A tryptophan beside a pair of glycines marks the binding site on this target, a bacterial dehydrogenase. Its ring offers a broad surface for packing, while the glycines leave the neighbouring backbone accessible. The binder is a 67-residue minibinder.

Target sequence: MSILDGKKTLVIGGAGEVGEGIVRQFLNAGATVVVPSRSQYRLDELRQRLEGCALSRLITKQAGCGTEAGAMDLYDFVLDELSELDVVVASIGGWWQGDSLLNVPLRLWNQLIENSLTAHFVAAKTFLPLLAEKDDGRYIMLNGGAALKVIANAGPISVSAAAQLVLKDVLVEEMKENNVSINTLLISTPIITRSRDVHKPFWLTADEVGLYTAYLASGDLITVPGETIVLHSREELPVLPL

Starting binder: DLEDMSIEELRRRLFFGEDGDEDEIKPPDPEVENAALRRILASEDDEVEELLFGFDFDFDWDDFYDR

Backbone model:
Amino acid sequence: MSILDGKKTLVIGGAGEVGEGIVRQFLNAGATVVVPSRSQYRLDELRQRLEGCALSRLITKQAGCGTEAGAMDLYDFVLDELSELDVVVASIGGWWQGDSLLNVPLRLWNQLIENSLTAHFVAAKTFLPLLAEKDDGRYIMLNGGAALKVIANAGPISVSAAAQLVLKDVLVEEMKENNVSINTLLISTPIITRSRDVHKPFWLTADEVGLYTAYLASGDLITVPGETIVLHSREELPVLPL
Amino acid sequence: DLEDMSIEELRRRLFFGEDGDEDEIKPPDPEVENAALRRILASEDDEVEELLFGFDFDFDWDDFYDR
Repeated sequence: MSILDGKKTLVIGGAGEVGEGIVRQFLNAGATVVVPSRSQYRLDELRQRLEGCALSRLITKQAGCGTEAGAMDLYDFVLDELSELDVVVASIGGWWQGDSLLNVPLRLWNQLIENSLTAHFVAAKTFLPLLAEKDDGRYIMLNGGAALKVIANAGPISVSAAAQLVLKDVLVEEMKENNVSINTLLISTPIITRSRDVHKPFWLTADEVGLYTAYLASGDLITVPGETIVLHSREELPVLPL
Repeated sequence: DLEDMSIEELRRRLFFGEDGDEDEIKPPDPEVENAALRRILASEDDEVEELLFGFDFDFDWDDFYDR
């Protein structure tokens, strides 16, 4: 039995290399998956790389959650295509490690924060109300090791990643009377992605992250609502495939 | 030659390119990223190895890819 069968899902960042693993696993688990990106080229490439998956359940939309206008366009599209929404995965962010914090230009600081923390805020603001209309709506925010460990020359990324943990905690507190589960999934290893040929063998792959995300999205994992869930190793993955 | 660069030079190349304005972010070049990872993983220096934790943030940055 597919653990996301009939589920209507949105994977923000699904055209990214980690997000691709999430989308693959969600499709394999029976979900209908909407993937937004500002780049039609990246959406077309994603579809090519997912050849062999159930592409009839993959829906792409050129849009981005970095602005309120883009998020509203995506919201309207999701309603038109799906009428309802069961799961949102926010795989939003990127890595930057260019200079010490005191040397980071304000324009670059603003861009890094907008492309991570603000985008997470806009996505949550836009879609949590729709998820809360369900009995079993789920919002999953991806995060990484920079939230827990200060990394030199990556100050804006660490600050944003740590702020995202607090953002989640605020949302959980303010929506505690709603029927929506809000979790952070924090991946504590570097992730083996399509482009990353050099890695340690114990690092998690994008597909392994996607597998865990699919089980979290299904409600099959024993979790605490509002929890920050730290995934350390593939030994924590469910034993059975989707 | 990527193999001759310092880890700081590789990091700069990774996020600003050869000709990039330091105020402008660019998608990571996989060849540069793998060269940096190769250097980091070959090091026994704990401070260099700690740089690895940042490479777990390979998510979609919509504004990165729109110029």

Every structure and every effect on binding here is computed, not measured. Each step mutates the incumbent, the best design so far, and mutations carry forward only if the variant replaces it. Target residues are labelled as such, like that tryptophan, target W95; all others are the binder's.

## Step 1: Positions 33, 41, 54 and 61

The binder is altered by E33P+L41Q+G54F+W61Y, and its predicted grip loosens greatly. In the incumbent, E33 pairs with target R196, L41 rests against target V198 and W203, and W61 lies over target G93 and G94. The variant cannot be placed reliably, so its contacts are unknown. Proline may disturb the second helix, and glutamine may suit the nonpolar patch poorly.

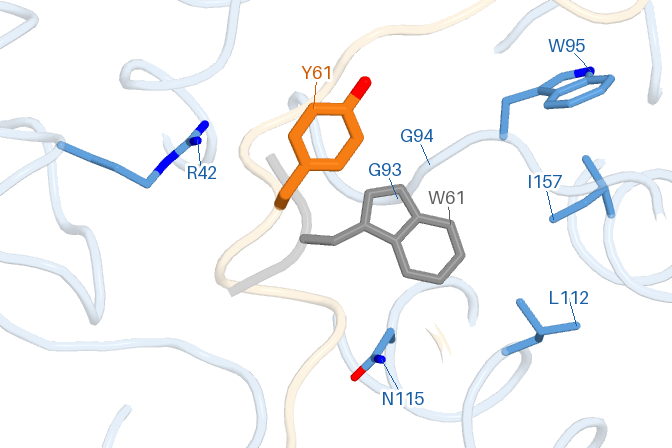
W61Y, with the old side chain gray and the new one orange, near target G93, G94, W95 and N115 in blue. Throughout, dashed lines are the polar contacts of just the one model drawn; a bond that most other predictions lack is treated as absent in the text.

## Step 2: Positions 34, 56, 58 and 64

With N34I+D56F+D58F+F64Y, predicted affinity falls sharply. N34 originally hydrogen-bonds to the backbone of target S195 and D197, and D56 to that of target G145. No dependable pose emerges, but isoleucine and phenylalanine side chains cannot make those bonds, which may contribute.

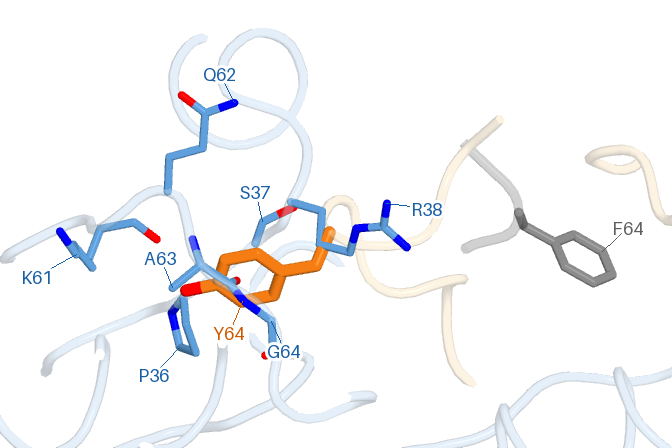
F64Y, laid onto the incumbent's pose, with target P36, S37 and R38.

## Step 3: Positions 49, 57, 58 and 62

After E49D+F57L+D58L+D62F, the modelled interface is about as stable as before, so the incumbent stays. The shorter D49 loses the salt bridge to target K200, and L57 gives up the ring's packing on target W95 and I157. L58 removes a negative charge near target E17, and that relief may offset the losses.

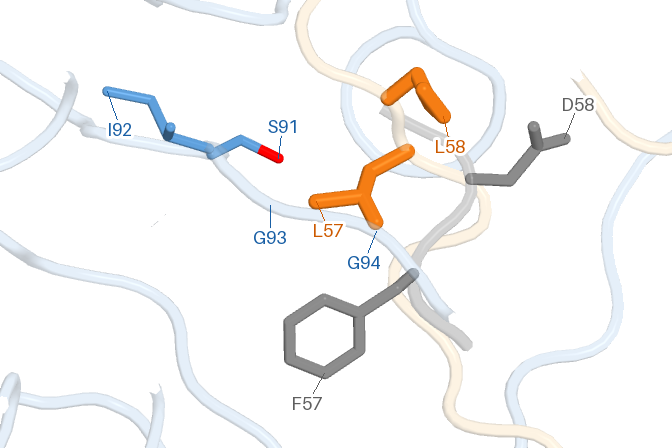
F57L+D58L, with the old binder laid onto the new pose, beside target S91 through G94.

## Step 4: Positions 22, 38, 61 and 65

Calculations indicate that E22M+R38L+W61H+Y65K disfavors complex formation. Beforehand, E22 and Y65 have little contact, binder R38 leans on target V198, and W61 spans target G93, G94, N115 and I157. Histidine may be too small to cover that surface, though the variant's placement is too uncertain to tell.

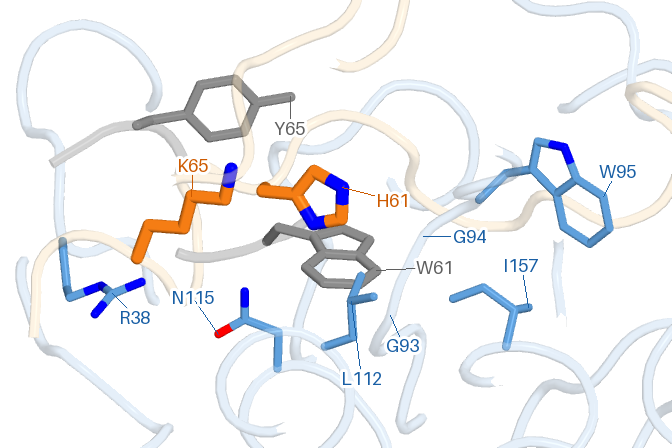
W61H+Y65K with target R38, G93, W95 and N115.

## Step 5: Positions 49, 50, 55 and 62

Altering the binder by E49R+E50Q+F55I+D62K leaves its predicted grip about as it was. Salt bridges to target K200 and K149 disappear, and I55 only grazes target R196, where F55 packed. The binder shifts, bringing F64 onto target G93. Those bridges therefore seem dispensable, or at least replaceable. The starting design remains the incumbent.

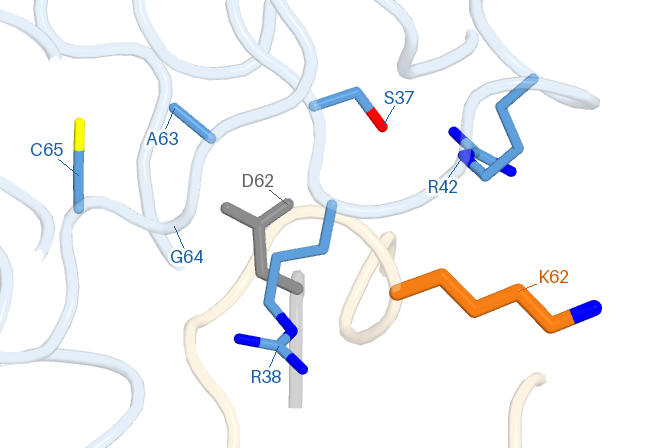
D62K with target S37, R38 and R42.

## Step 6: Positions 33, 34, 41 and 56

With E33W+N34H+L41M+D56M, affinity is expected to decrease. No trustworthy pose shows why. Tryptophan cannot reproduce E33's salt bridge with target R196, and methionine is a poor substitute for D56's hydrogen bond to target G145, so lost polar contacts are a reasonable guess.

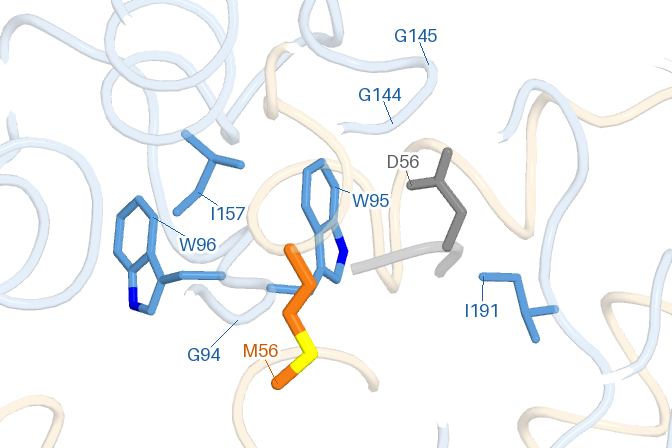
D56M, laid onto the incumbent's pose, with target W95, G144 and G145.

## Step 7: Positions 25, 56, 57 and 58

The modelled interface after I25L+D56S+F57M+D58S is more stable, and this variant becomes the incumbent. L25 reaches target W96, S56 keeps contact with target P190, and flexible M57 settles against target W95, G144 and A146. S58 removes the charge near target E17. Less bulk and less negative charge may suit this stretch, although F59 loses its backbone bond to target G93 and no mutation is tested alone.

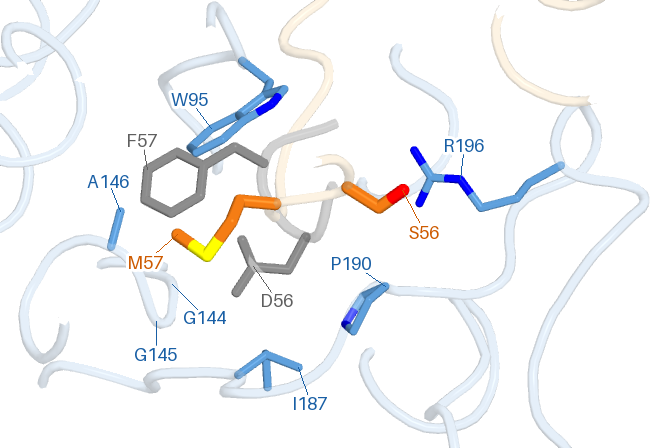
F57M+D56S with target W95, G144, A146 and P190.

## Step 8: Position 22

Calculations indicate that E22F is roughly neutral toward complex formation, so it is not kept. An acid close to target D99 becomes a ring resting on target L108, but L25 loses its packing on target Q111. An attractive local change may be cancelled nearby.

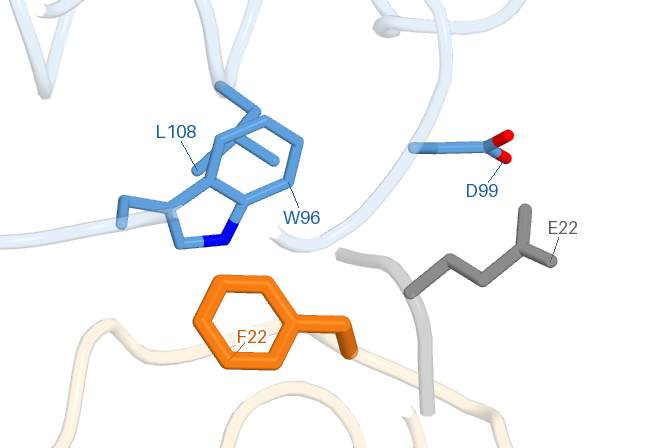
E22F with target W96, D99 and L108.

## Step 9: Positions 15, 55, 62 and 64

The binder receives F15H+F55M+D62E+F64M, and its predicted grip loosens. H15 retains its predecessor's packing, and M55 settles on target W95. However, E62 loses D62's bonds to target S37 and R42, while M64 abandons F64's packing on target G93, G94 and L112. These losses in the binder's tail are the likelier cause.

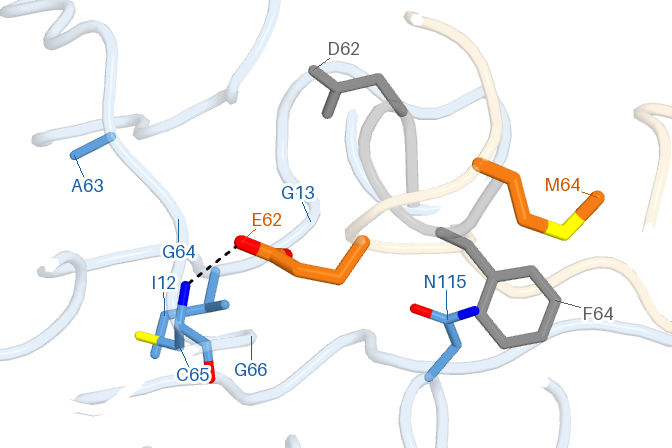
D62E+F64M, with the old binder laid onto the new pose, near target G13, A63 and N115.

## Step 10: Position 36

With A36L, affinity is expected to increase, and the mutation carries forward. Neither side chain makes lasting contact with the target, so direct packing cannot explain the gain. Elsewhere, F53 now meets target G145, and F55 gains packing on target W95 and a backbone bond to target I191. Leucine in the second helix may help position the third.

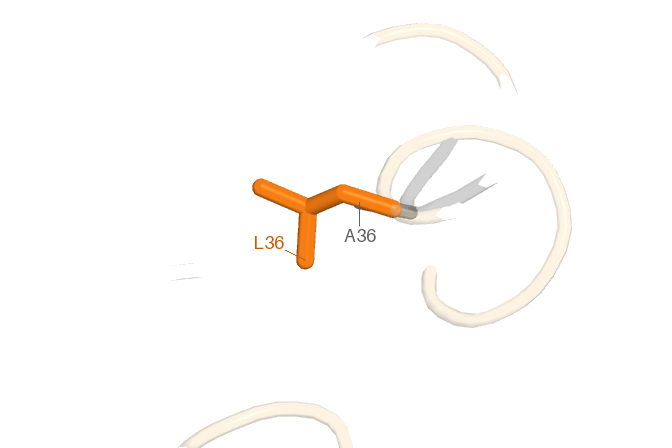
A36L, with no target residue near enough to be drawn.

## Step 11: Positions 16, 34, 62 and 67

After F16M+N34L+D62E+R67E, the modelled interface is far less stable. M16 loses the ring's contact with target W96, and L34 forfeits hydrogen bonds to the backbone of target S195, D197 and V198. E62 exchanges a bond to target S37 for a salt bridge with target R42. Losing N34 is a plausible cause, since exposed backbone favors a polar partner.

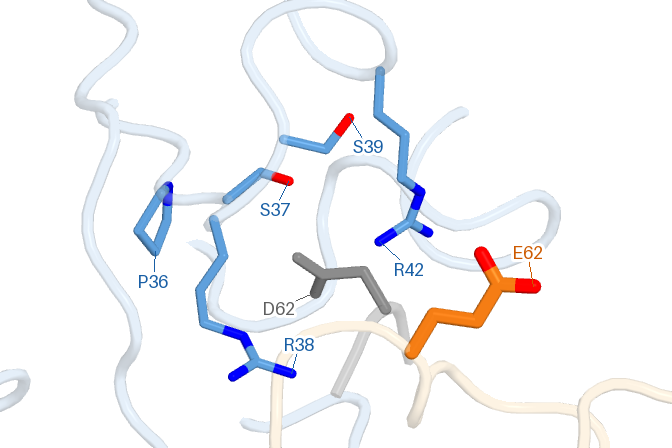
D62E with target S37, R38, S39 and R42.

## Step 12: Positions 22, 25, 30 and 66

By calculation, E22N+L25P+P30V+D66Y disfavors complex formation. P25 retains target L108 and Q111 but no longer reaches target W96 or L112, and Y66 swaps a hydrogen bond to target Q111 for a backbone bond to target R38. V30 still meets target S195. Poorer coverage of the nonpolar patch may outweigh removing the charge near target D99.

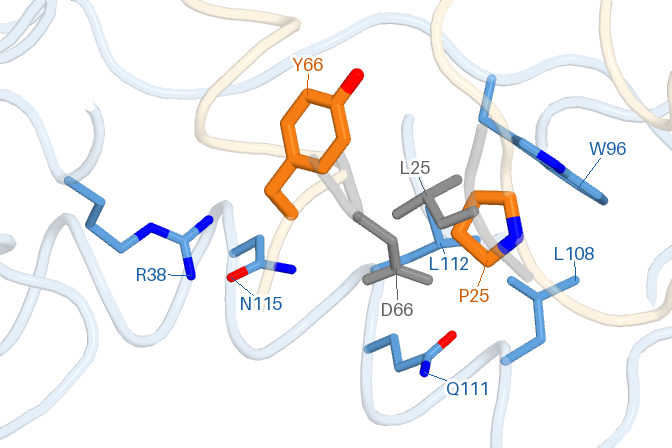
L25P+D66Y with target R38, W96, L108, Q111 and L112.

## Step 13: Positions 56, 57, 60 and 61

The binder is altered by S56Q+M57Y+D60S+W61R, and its computed grip weakens. Q56 and Y57 add hydrogen bonds, including to target S188 and N143 respectively. But S60 loses the salt bridge with target R42, and R61 gives up W61's packing on target C65, I92 and A119. The new bonds may not repay the lost packing and the cost of stripping water from polar groups.

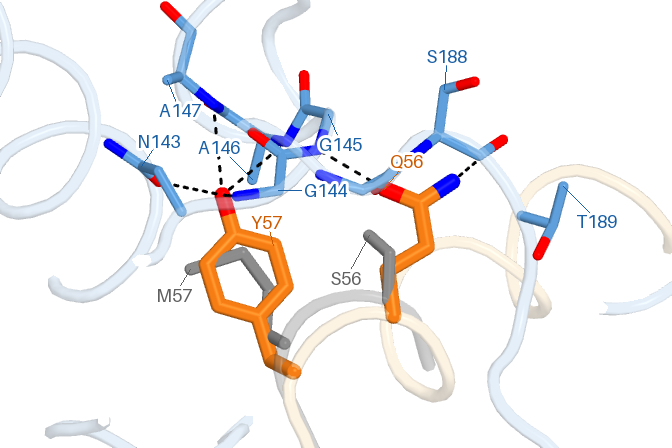
M57Y+S56Q with target N143, G145, A146 and S188.

## Step 14: Positions 15, 55, 60 and 64

With F15L+F55W+D60R+F64M, predicted affinity drops steeply. The binder shifts, L15 leaves target W95, and W55 loses target P190, I191 and R196. M64 keeps most of F64's contacts. R60 reverses the charge that paired with target R42, breaking that bridge. This reversal and the extra bulk at 55 could both displace the binder.

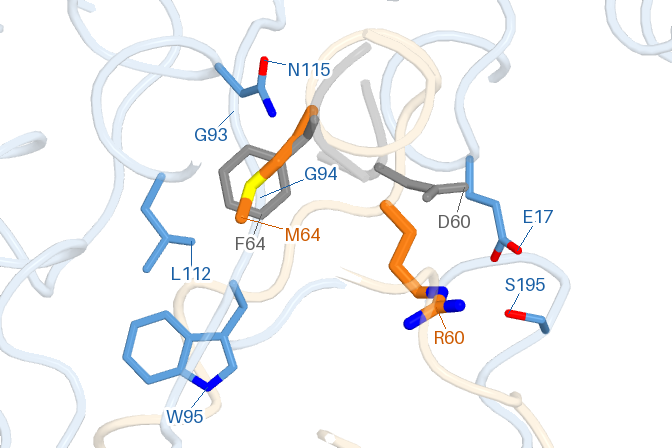
F64M+D60R with target E17, G93, L112 and N115.

## Step 15: Positions 11, 54, 57 and 58

The modelled interface after R11M+G54A+M57Y+S58G is less stable. M11 loses hydrogen bonds to the backbone of target Q97 and G98, and G58 loses serine's bond to target R196. A54 gains packing on target W95, and Y57 again bonds to target N143, apparently without compensating. Tyrosine may also crowd its neighbours.

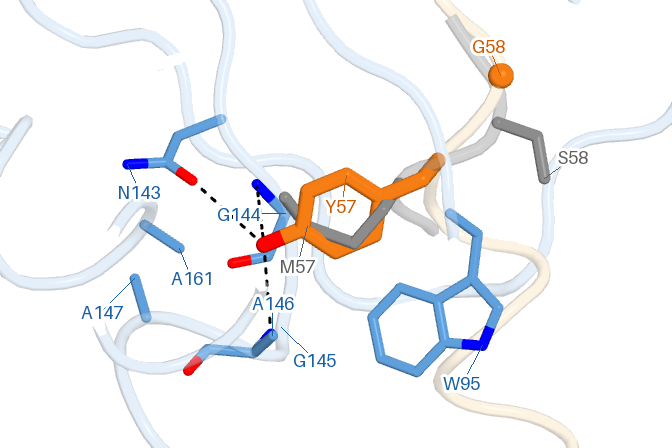
M57Y+S58G with target W95, N143, G144 and A146.

## Step 16: Positions 15, 16, 53 and 62

Calculations indicate that F15H+F16Y+F53I+D62E favors complex formation, making this the new incumbent. Where the phenylalanines only packed, H15 hydrogen-bonds to the backbone of target Q97 and Y16 bonds to target W96. I53 leaves target K149 and gains target W95 and A146, while E62 trades bonds to target S37 and R38 for a salt bridge with target R42. F15H and D62E also appear in losing variants, so their value may depend on their companions.

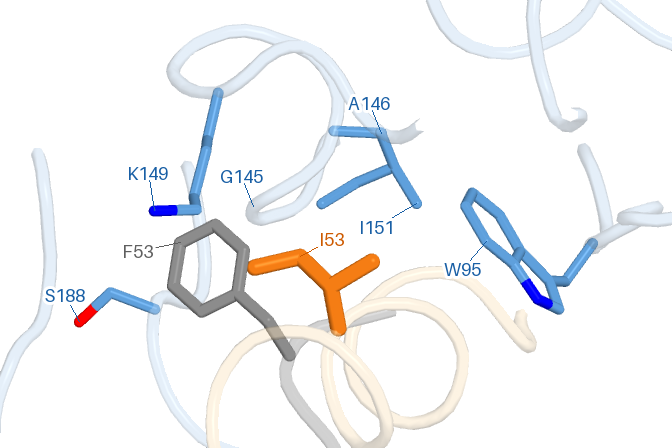
F53I with target W95, G145, A146 and I151.

## What this target favors

The overall best design is: DLEDMSIEELRRRLHYGEDGDEDELKPPDPEVENALLRRILASEDDEVEELLIGFSMSFDWEDFYDR

It carries F15H+F16Y+I25L+A36L+F53I+D56S+F57M+D58S+D62E and is predicted to bind far better than the start.

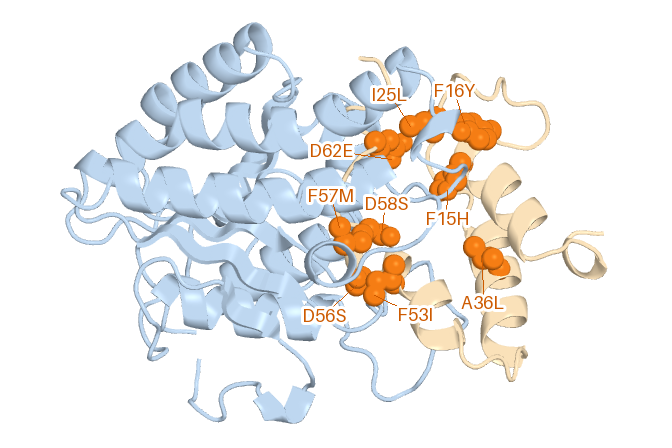
The whole final complex, with the target pale blue, the binder pale orange and side chains that differ from the start as orange spheres.

Only A36L earns individual credit, apparently acting indirectly; the other preferences are inferred from grouped mutations.

The predictions favor medium-sized nonpolar side chains at 53 and 57 against target W95, and aromatic F59, W61 and F64 around the target's glycine-rich loop and N115. Leucines at 25 and 41 cover the patches around target L108 and W203. Polar partners suit the remaining surface: R11 and hydrogen-bonding rings at 15 and 16 near target W96 and Q97, asparagine at 34 against exposed backbone, serines at 56 and 58, and acids at 33 and 60 facing target R196 and R42 respectively.

They argue against replacing N34 or W61, shrinking F64, reversing the charge at 60, or introducing proline at 25, a large side chain at 56 or tyrosine at 57, even where new hydrogen bonds form.